# Fitting a minibinder to LolA

The target, the outer-membrane lipoprotein carrier protein LolA from Gammaproteobacteria: MKLIYLSLILFAPFTFTNDLTNIFNKAIEKANLSFTQSSINPYTNSIDKSEGRIIRDQENLIFYIDTPFKEKYELSKKEIVITDLELDQISNIQLEEISNNTLIEIFLNGLSSNNANYDLDYNEDTILIKSSANEGYNQIEVKFKNSKIYYLKYRDNLEIENLIMFDKLAAN

The starting minibinder, 66 residues long: RRRRRYSFYFYPFLGYLVVLYKRLKFEFEETDDPEEREELEEEMEEVLDFIRNNPDLRGLAKVVRR

Folding the sequences together gives this model.
């Protein structure tokens, strides 16, 4: 019951800085997430929005876009299978045919503090993922709230600013 | 006259450029309007030029033309 004693300890709540990485990795490992994505065109300042879901299927991570057009992206270790669900058209991208992409890497393999392709900076409830591997995805910001992923923000190879909000709790 | 802009949905994999190009191609093949066909061709070429001029995206050129 000594409040002064408790305040002097400055202990367990501030010793879980690595917990943010674990929260991210668990969210991706057992992904069942709903999201809204906002993209800002830097030339027109127009904002495009989409809504979707991220579902884990064993080693594959499946991204559904539900609005404005229905699309399916199946990410695996060797390829991305893209299905235009409105036109029933399927395309395939072999990962060996494109440049390394930090966003693909963290969704496939999770975050690691010992990865040679990027560095992690921690700031309270935020992880900043820094990479010099290509022109886009140099900085990926992951914000956490209530021990869950709140948003993911990055600039892509088109220099478009993207904000992915996980503003709904997925029903498991 | 309004031009259709690039759709910027879900960019983690740049796969949207493949979807965008193929939707433009589908619309081009569906319309008989010469003015609309010219606009769609211009949009398709803009997507291709962007892919060709970006070193990180050049692998997509083969995918979108299949």
């Amino acid at each position: 019951m000594k409040l002064i004693y408790l305040s002097l300890i400055l202990f367990a709540p501030f010793t879980f800085t690595n917990d943010l990485t674990n929260i991210f990795n668990k969210a991706i490992e057992k992904a069942n997430l709903s999201f809204t994505q906002s993209s800002i065109n830097p030339y027109t300042n127009s904002i495009d929005k989409s809504e979707g879901r991220i579902i884990r299927d064993q080693e594959n991570l499946i991204f559904y876009i539900d609005t404005p057009f229905k699309e399916k992206y199946e990410l695996s270790k060797k390829e991305i299978v893209i299905t235009d669900l409105e036109l029933d058209q399927i395309s395939n991208i072999q990962l060996e045919e494109i440049s390394n992409n930090t966003l693909i890497e963290i969704f496939l393999n999770g975050l690691s503090s010992n990865n040679a392709n990027y560095d992690l900076d921690y700031n309270e409830d935020t992880i900043l993922i820094k990479s010099s591997a290509n022109e886009g995805y140099n900085q990926i910001e992951v914000k956490f709230k209530n021990s869950k992923i709140y948003y993911l923000k990055y600039r892509d190879n088109l220099e478009i600013e993207n904000l992915i909000m996980f503003d709904k709790l997925a029903a498991n | 006259r309004r031009r259709r802009r690039y759709s910027f949905y879900f960019y983690p994999f740049l796969g949207y450029l493949v979807v965008l190009y193929k939707r433009l191609k589908f619309e081009f093949e569906e319309t008989d309007d010469p003015e609309e066909r010219e606009e769609l061709e211009e949009e398709m070429e803009e997507v291709l030029d962007f892919i060709r001029n970006n070193p990180d995206l050049r692998g997509l050129a083969k995918v979108v033309r299949r």

The site spans LolA's strands and neighboring helices and loops. It offers nonpolar side chains such as F35, F63, I80, I82 and F107, polar ones such as Q37 and N101, and acids such as E71, D84 and D156. None of these binders has been made or assayed, so every structure and binding effect is a prediction.

Each design adds edits to the current lead, the best design so far, which is initially the starting sequence. Below, target residues are marked as LolA's; all others belong to the binder.

## The binder's loops and helices

Q: Y9 lies in the binder's first loop and V63 in helix 3. The starting design has no reliable placement on LolA, so their partners are unknown. What does Y9→F + V63→A do?

A: It is predicted to weaken binding and is dropped. The binder remains unplaced, leaving no contacts to explain why.

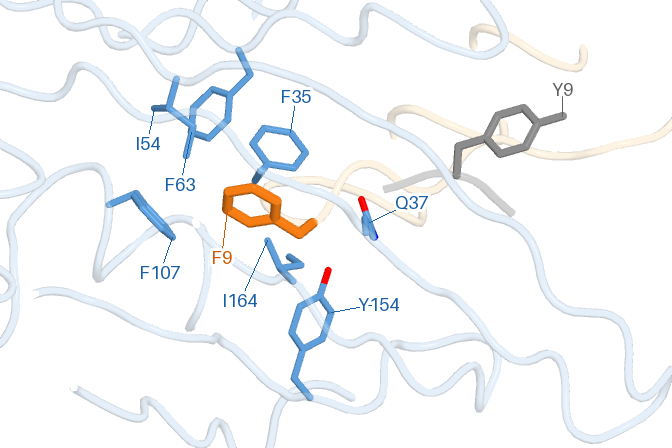
Y9→F near LolA's F35, Q37 and F63, with the old binder overlaid on the new pose (old side chain gray, new orange, target residues blue). Dashes in these pictures mark polar contacts in a single prediction; the description keeps to bonds found in a majority of the models.

Q: Y11 sits in the first loop, R23 in helix 1 and F50 in helix 2, all without assigned contacts. How does Y11→A + R23→K + F50→L fare?

A: Computed binding goes down, and the current lead stays. Two aromatic rings disappear, but without a dependable pose their role is unclear.

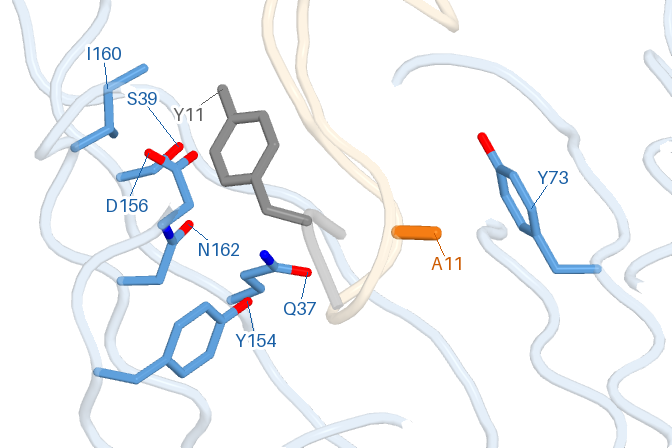
Y11→A with LolA's Q37, Y73 and Y154.

Q: What follows from L17→M + D56→E + L60→I, conservative edits at unplaced residues in helix 1, a later loop and helix 3?

A: The set is computed to be unfavorable and is discarded. No clear interface emerges to suggest a cause.

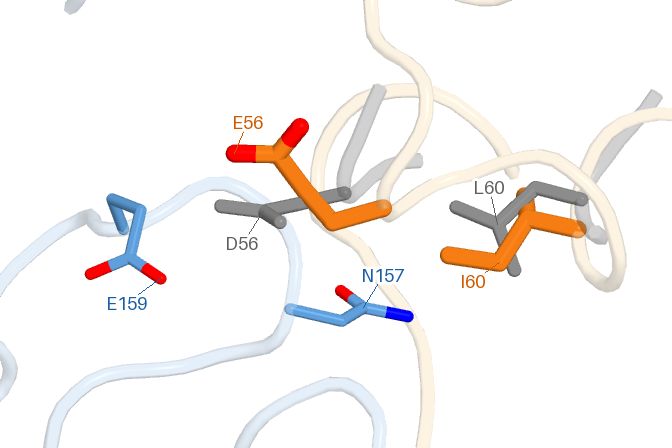
D56→E + L60→I near LolA's N157 and E159, with the old binder overlaid on the new pose.

Q: Loop residue P12 and helix 1 residues G15 and F26 have no known partners either. What is the effect of P12→V + G15→K + F26→L?

A: Predicted binding weakens, so the starting sequence remains the current lead. Replacing proline and glycine alters backbone freedom, but the placement is too uncertain to interpret.

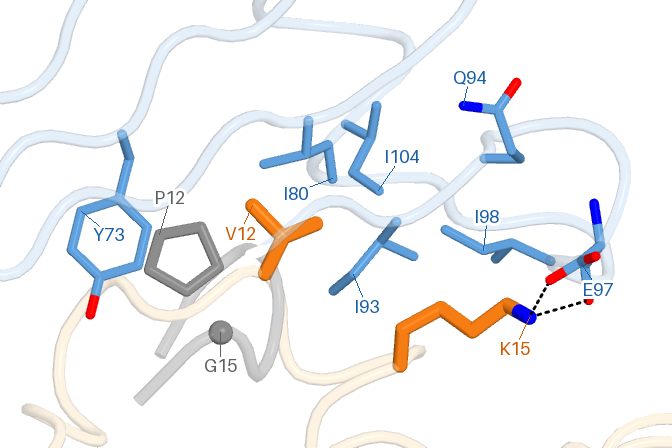
P12→V + G15→K with LolA's Y73, I80 and I104.

Q: F10, Y11 and D56 are loop residues with undefined contacts. What happens with F10→E + Y11→F + D56→Q?

A: Computed binding goes up, and this design becomes the current lead, with a definite pose. F11 nestles among LolA's F35, I54, F63, L103, F107 and I164. Both E10 and F11 make backbone hydrogen bonds to LolA's Q37, while Q56 rests on LolA's G136 and Y137.

Removing the tyrosine hydroxyl plausibly suits such an oily pocket, although no edit is isolated here. E10 sits near the like charge of LolA's D156 and may not be helping.

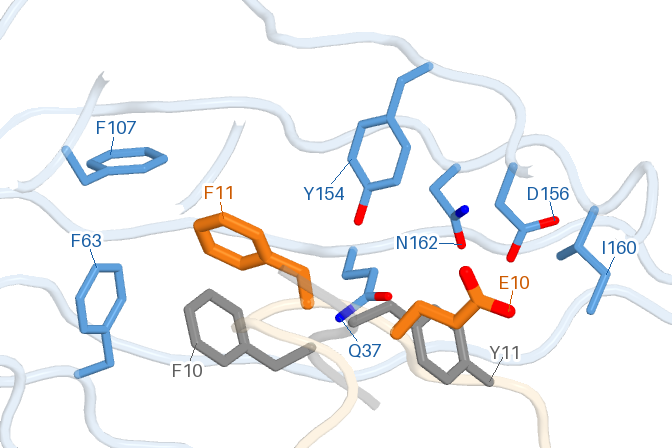
F10→E + Y11→F with LolA's Q37, F63, F107 and D156.

## Along LolA's strands

Q: K22, in helix 1, only grazes LolA's Q89 and S91. What does K22→N do?

A: The edit is predicted to weaken binding, and K22 stays. N22 grazes the same pair. Elsewhere, K62 gains a salt bridge to LolA's E97, but F8 and E10 lose backbone hydrogen bonds to LolA's D48 and Q37, and P12 leaves LolA's I65. Asparagine suits helices less well than lysine, which might disturb the preceding loop.

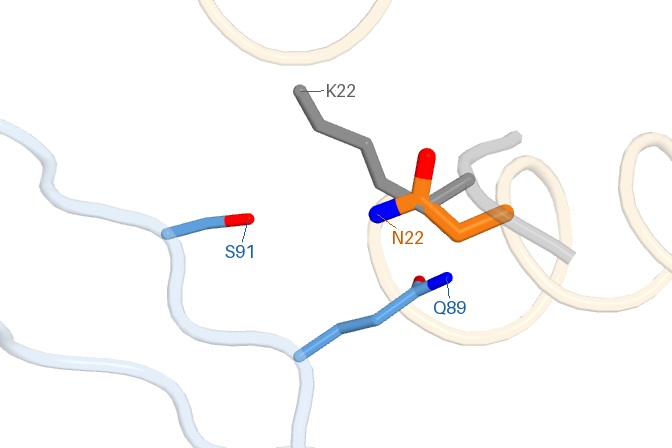
K22→N beside LolA's Q89 and S91.

Q: Loop residue F13 lies against LolA's F63, L75, I80, I104 and F107. How does F13→G fare?

A: It is computed to be unfavorable and is not kept. The binder loses its defined placement, suggesting that the current lead relies on this ring as a hydrophobic anchor.

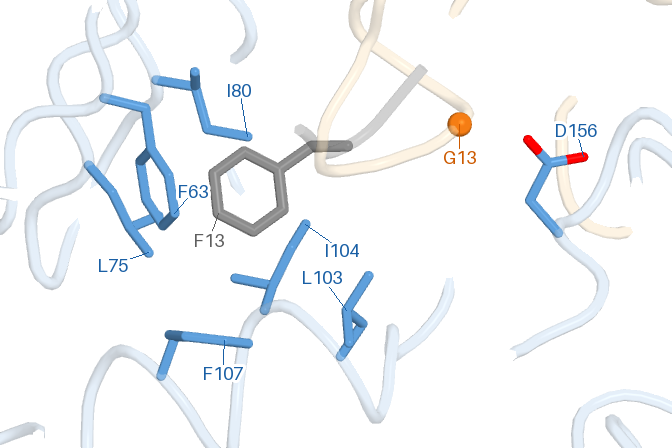
F13→G with LolA's F63, L75, I80, I104 and F107.

Q: In the loop, F8 touches LolA's N41 and I160 and makes a backbone hydrogen bond to LolA's D48. In helix 1, Y16 makes one to LolA's Y73, and V19 meets LolA's E71 and D84. What about F8→M + Y16→F + V19→S?

A: Computed binding goes down sharply, and the design is set aside. No reliable pose remains. Lost packing at positions 8 and 19 could contribute, but the edits cannot be separated.

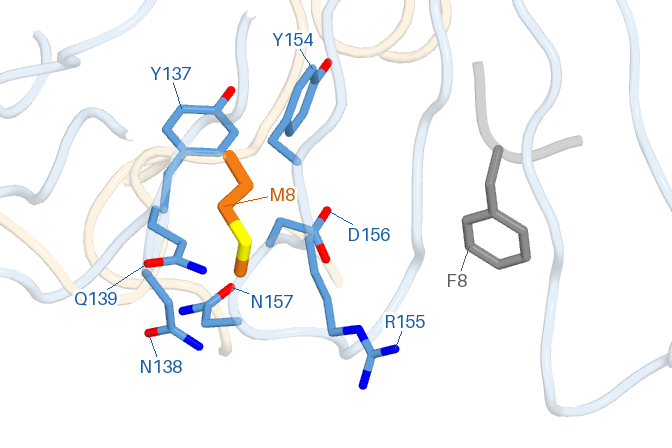
F8→M, overlaid on the earlier pose, near LolA's Y137, Y154 and D156.

Q: E10 has a backbone hydrogen bond to LolA's Q37 and lies near LolA's D156. R23 rests on LolA's F69 and L87 and forms salt bridges with LolA's D84 and E86. R58, in helix 3, brushes LolA's S99. What does E10→D + R23→N + R58→E do?

A: It is predicted to weaken binding greatly, leaving the current lead in place. The pose becomes uncertain. Losing R23's salt bridges and making the binder more negative against an acidic site are plausible causes.

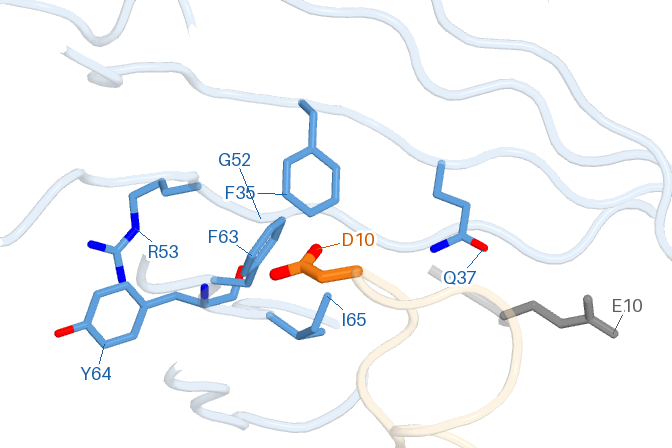
E10→D, overlaid on the earlier pose, near LolA's F35, Q37 and I65.

## Where the first loop meets helix 1

Q: G15, early in helix 1, makes only glancing contact with LolA's Y73 and I82. What is the effect of G15→L?

A: This edit is predicted to strengthen binding and joins the current lead. L15 packs against LolA's Y73 and I80, probably filling nonpolar space that glycine leaves empty. The earlier lysine, tried alongside other edits, would bring a charge here. Y9 trades LolA's S50 and P68 for LolA's I160, and F8 loses its backbone bond to LolA's D48.

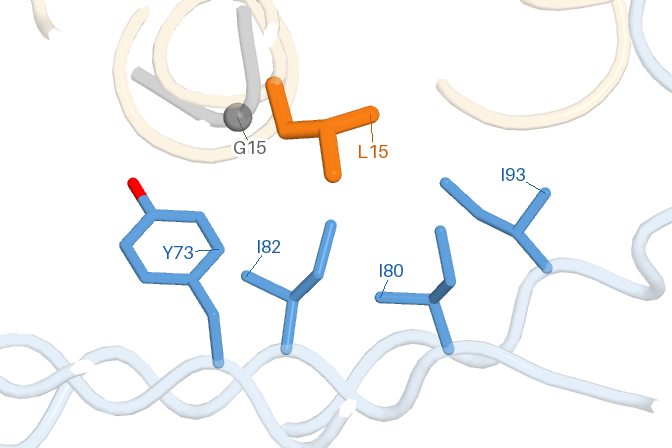
G15→L with LolA's Y73, I80, I82 and I93.

Q: F13 now contacts LolA's F63, L75, L103, I104 and F107. How does F13→G fare in this design?

A: Computed binding goes up, and G13 is carried forward. It makes a backbone hydrogen bond to LolA's N101, while L15 reaches LolA's I104 and V19 reaches LolA's Y73. Some contacts go, including R23's salt bridge to LolA's E86.

Only L15 distinguishes this design from the earlier F13→G design. The leucine probably takes over as an anchor, freeing the loop to settle differently.

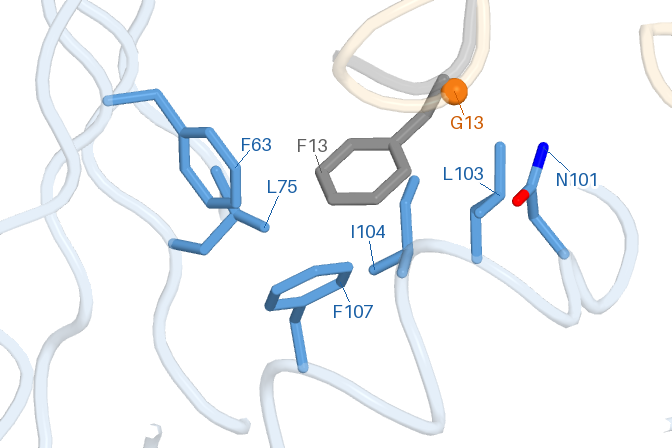
F13→G with LolA's F63, N101, L103 and I104.

Q: Y9 lies against LolA's Q37 and S50 and hydrogen-bonds to LolA's E71, which Y16 also touches. What follows from Y9→H + Y16→I?

A: The pair is computed to be strongly unfavorable and is dropped. H9 makes backbone hydrogen bonds to LolA's Q37 and Y154, bonds to LolA's D156 and touches LolA's I160. I16 scarcely reaches LolA's E71 and Y73, and V19 loses the latter contact. Poorer helix packing may outweigh the added hydrogen bonds, though either edit could be responsible.

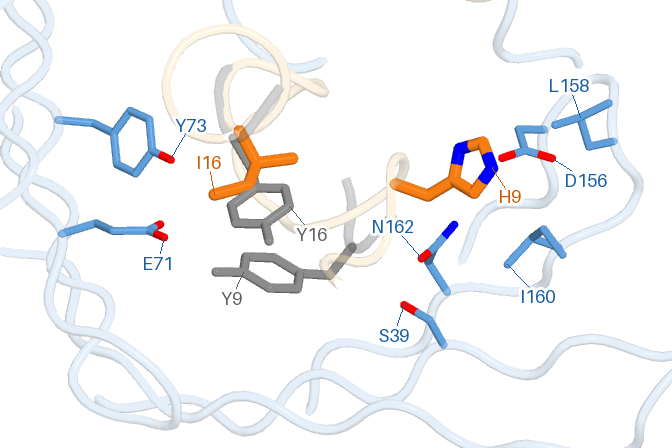
Y9→H + Y16→I with LolA's E71, Y73, D156 and I160.

Q: Loop residue S7 skims LolA's D48, and V19 sits on LolA's E71, Y73 and D84. What does S7→P + V19→L do?

A: Computed binding is essentially unchanged, so the current lead stays. P7 settles against LolA's D48, P68 and F69, and L19 adds LolA's I82. However, F11 loses its backbone bond to LolA's Q37 and its contact with LolA's I54, and K22 loses a hydrogen bond to LolA's S91. Gains and losses may cancel.

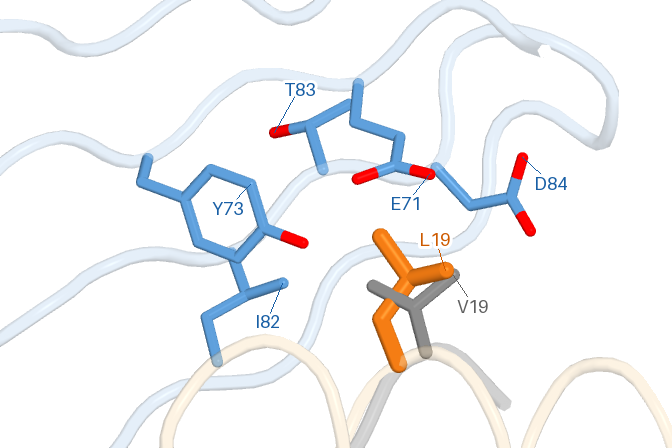
V19→L with LolA's E71, Y73, I82 and D84.

Q: V19 still meets LolA's E71, Y73 and D84, while L14 in the loop and R65 in helix 3 have no consistent partners. How does L14→G + V19→L + R65→L fare?

A: The combination is computed to be favorable, and all three edits are kept. L19 contacts LolA's F69, E71, I82 and D84. R5, Y9 and E10 gain packing on LolA's D48, Y137 and Q37, respectively. Leucine's reach may help, but it brings no net gain alongside P7 in the previous design, so the other edits may matter indirectly.

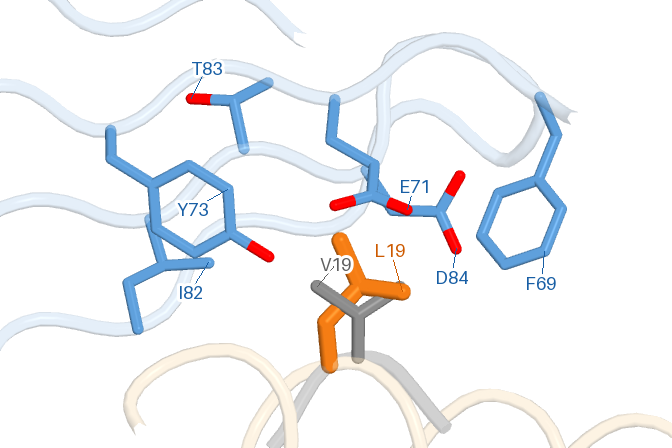
V19→L with LolA's F69, E71, I82 and D84.

## Around LolA's loops and polar surfaces

Q: S7 now hydrogen-bonds to LolA's D156 and N162 and touches LolA's I160. A61, in helix 3, has no lasting contact. What happens with S7→P + A61→V?

A: The pair is predicted to strengthen binding and enters the current lead. The pose shifts: P7 lies on LolA's D48, P68 and F69, Y6 gains LolA's F69, and F8 gains LolA's P42 and Y43. R5 and Y9 give up some contacts, and V61 finds no steady partner.

Proline may stiffen the loop in a useful shape. Given its earlier neutral showing, any benefit seems to depend on the surrounding sequence, possibly including V61.

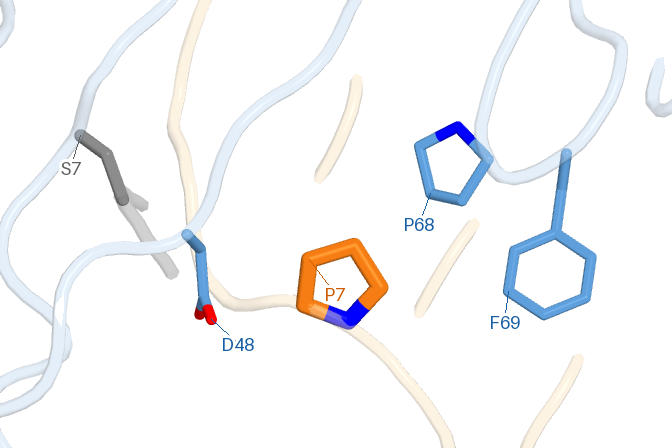
S7→P near LolA's D48, P68 and F69, with the old binder overlaid on the new pose.

Q: F8 touches LolA's P42 and Y43, with a backbone bond to LolA's D48. L19 covers LolA's E71, I82 and D84. Q56 rests on LolA's N100 and hydrogen-bonds to LolA's N101, T102 and S131. What does F8→Q + L19→E + Q56→H do?

A: Computed binding falls steeply, and none of the edits is kept. The binder can no longer be placed reliably. Repulsion between E19 and LolA's acids is a likely contributor, though losing F8's ring or Q56's hydrogen bonds could also matter.

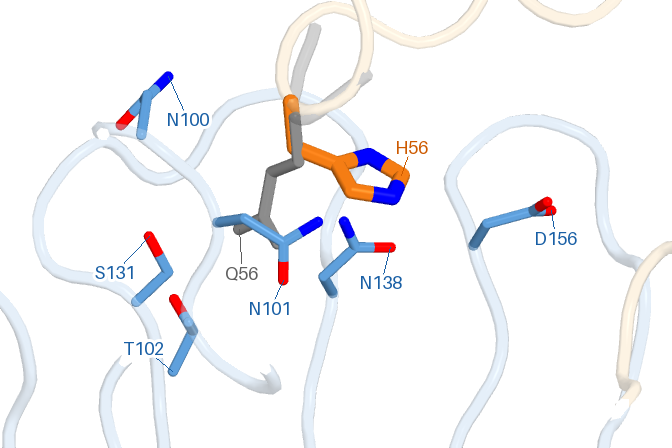
Q56→H, overlaid on the earlier pose, near LolA's N100, N101, T102 and S131.

Q: Y16 leans on LolA's E71. What is the effect of Y16→S?

A: It is computed to be unfavorable, so Y16 stays. S16 hardly reaches LolA's E71 and Y73, while F50 and Q56 lose packing on LolA's D156 and N100, respectively. As with isoleucine earlier, the side chain seems too short to replace the ring.

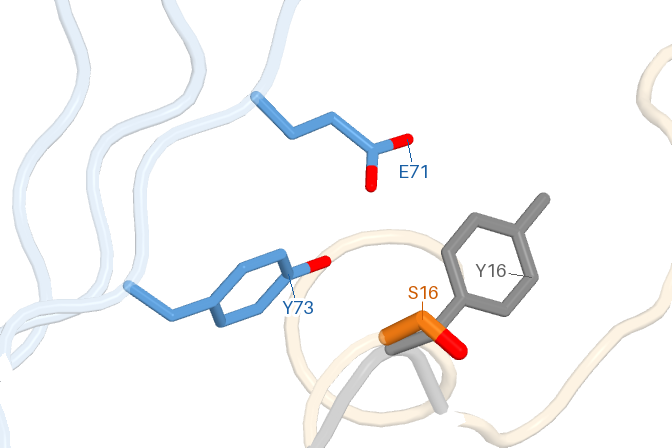
Y16→S beside LolA's E71 and Y73.

Q: P7 rests on LolA's D48, P68 and F69, E10 lies near LolA's D156, and V63 touches LolA's I93 and E97. How does P7→R + E10→R + V63→A fare?

A: The set is predicted to weaken binding and is not adopted. R10 forms a salt bridge with LolA's E71, but R7 has no stable partner, A63 makes only faint contact, and F8 and E46 lose backbone bonds to LolA's D48 and Y43. These losses probably outweigh the new charge pair.

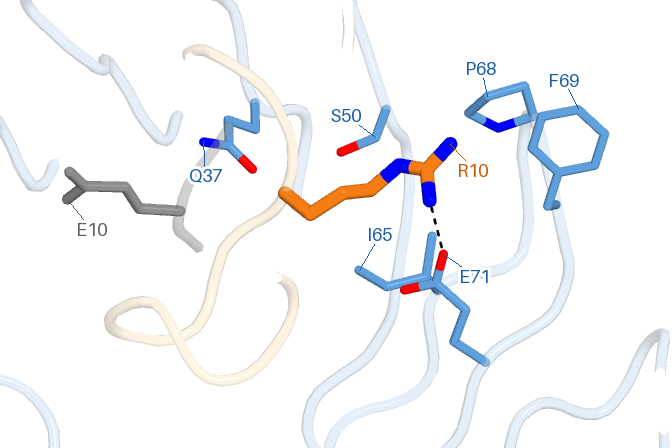
E10→R near LolA's Q37, F69 and E71, with the old binder overlaid on the new pose.

## The whole interface

The best design overall carries S7→P + F10→E + Y11→F + F13→G + L14→G + G15→L + V19→L + D56→Q + A61→V + R65→L. Its interface is confidently modelled, and its predicted binding is far stronger than that of the starting design.

Its sequence: RRRRRYPFYEFPGGLYLVLLYKRLKFEFEETDDPEEREELEEEMEEVLDFIRNNPQLRGLVKVVLR

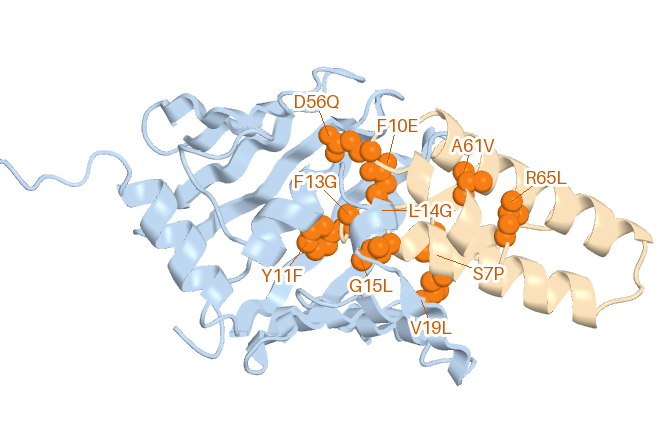
The final complex, with LolA pale blue, the binder pale orange and side chains that differ from the start as orange spheres.

The predictions favor hydrophobic anchors: phenylalanine at 11 among LolA's F35, F63 and F107, and leucine at 15 against LolA's Y73, I80, I82 and I104. Single edits support L15, the large Y16 over serine, and K22 over asparagine. Glycine at 13 is favored only with L15 present.

Evidence for F11 and the remaining positions comes from combined edits and contacts, so it is less certain. It favors P7 and an aromatic F8 against LolA's loops, a nonpolar residue at 19, a positive R23 beside LolA's D84, and a hydrogen-bonding Q56 beside LolA's N101 and T102. Nonpolar F50, L60 and V63 extend the packing.

The predictions argue against placing an acid at 19, shrinking the side chain at 16, removing an anchor before another can replace it, or giving up established packing for an extra hydrogen bond or salt bridge.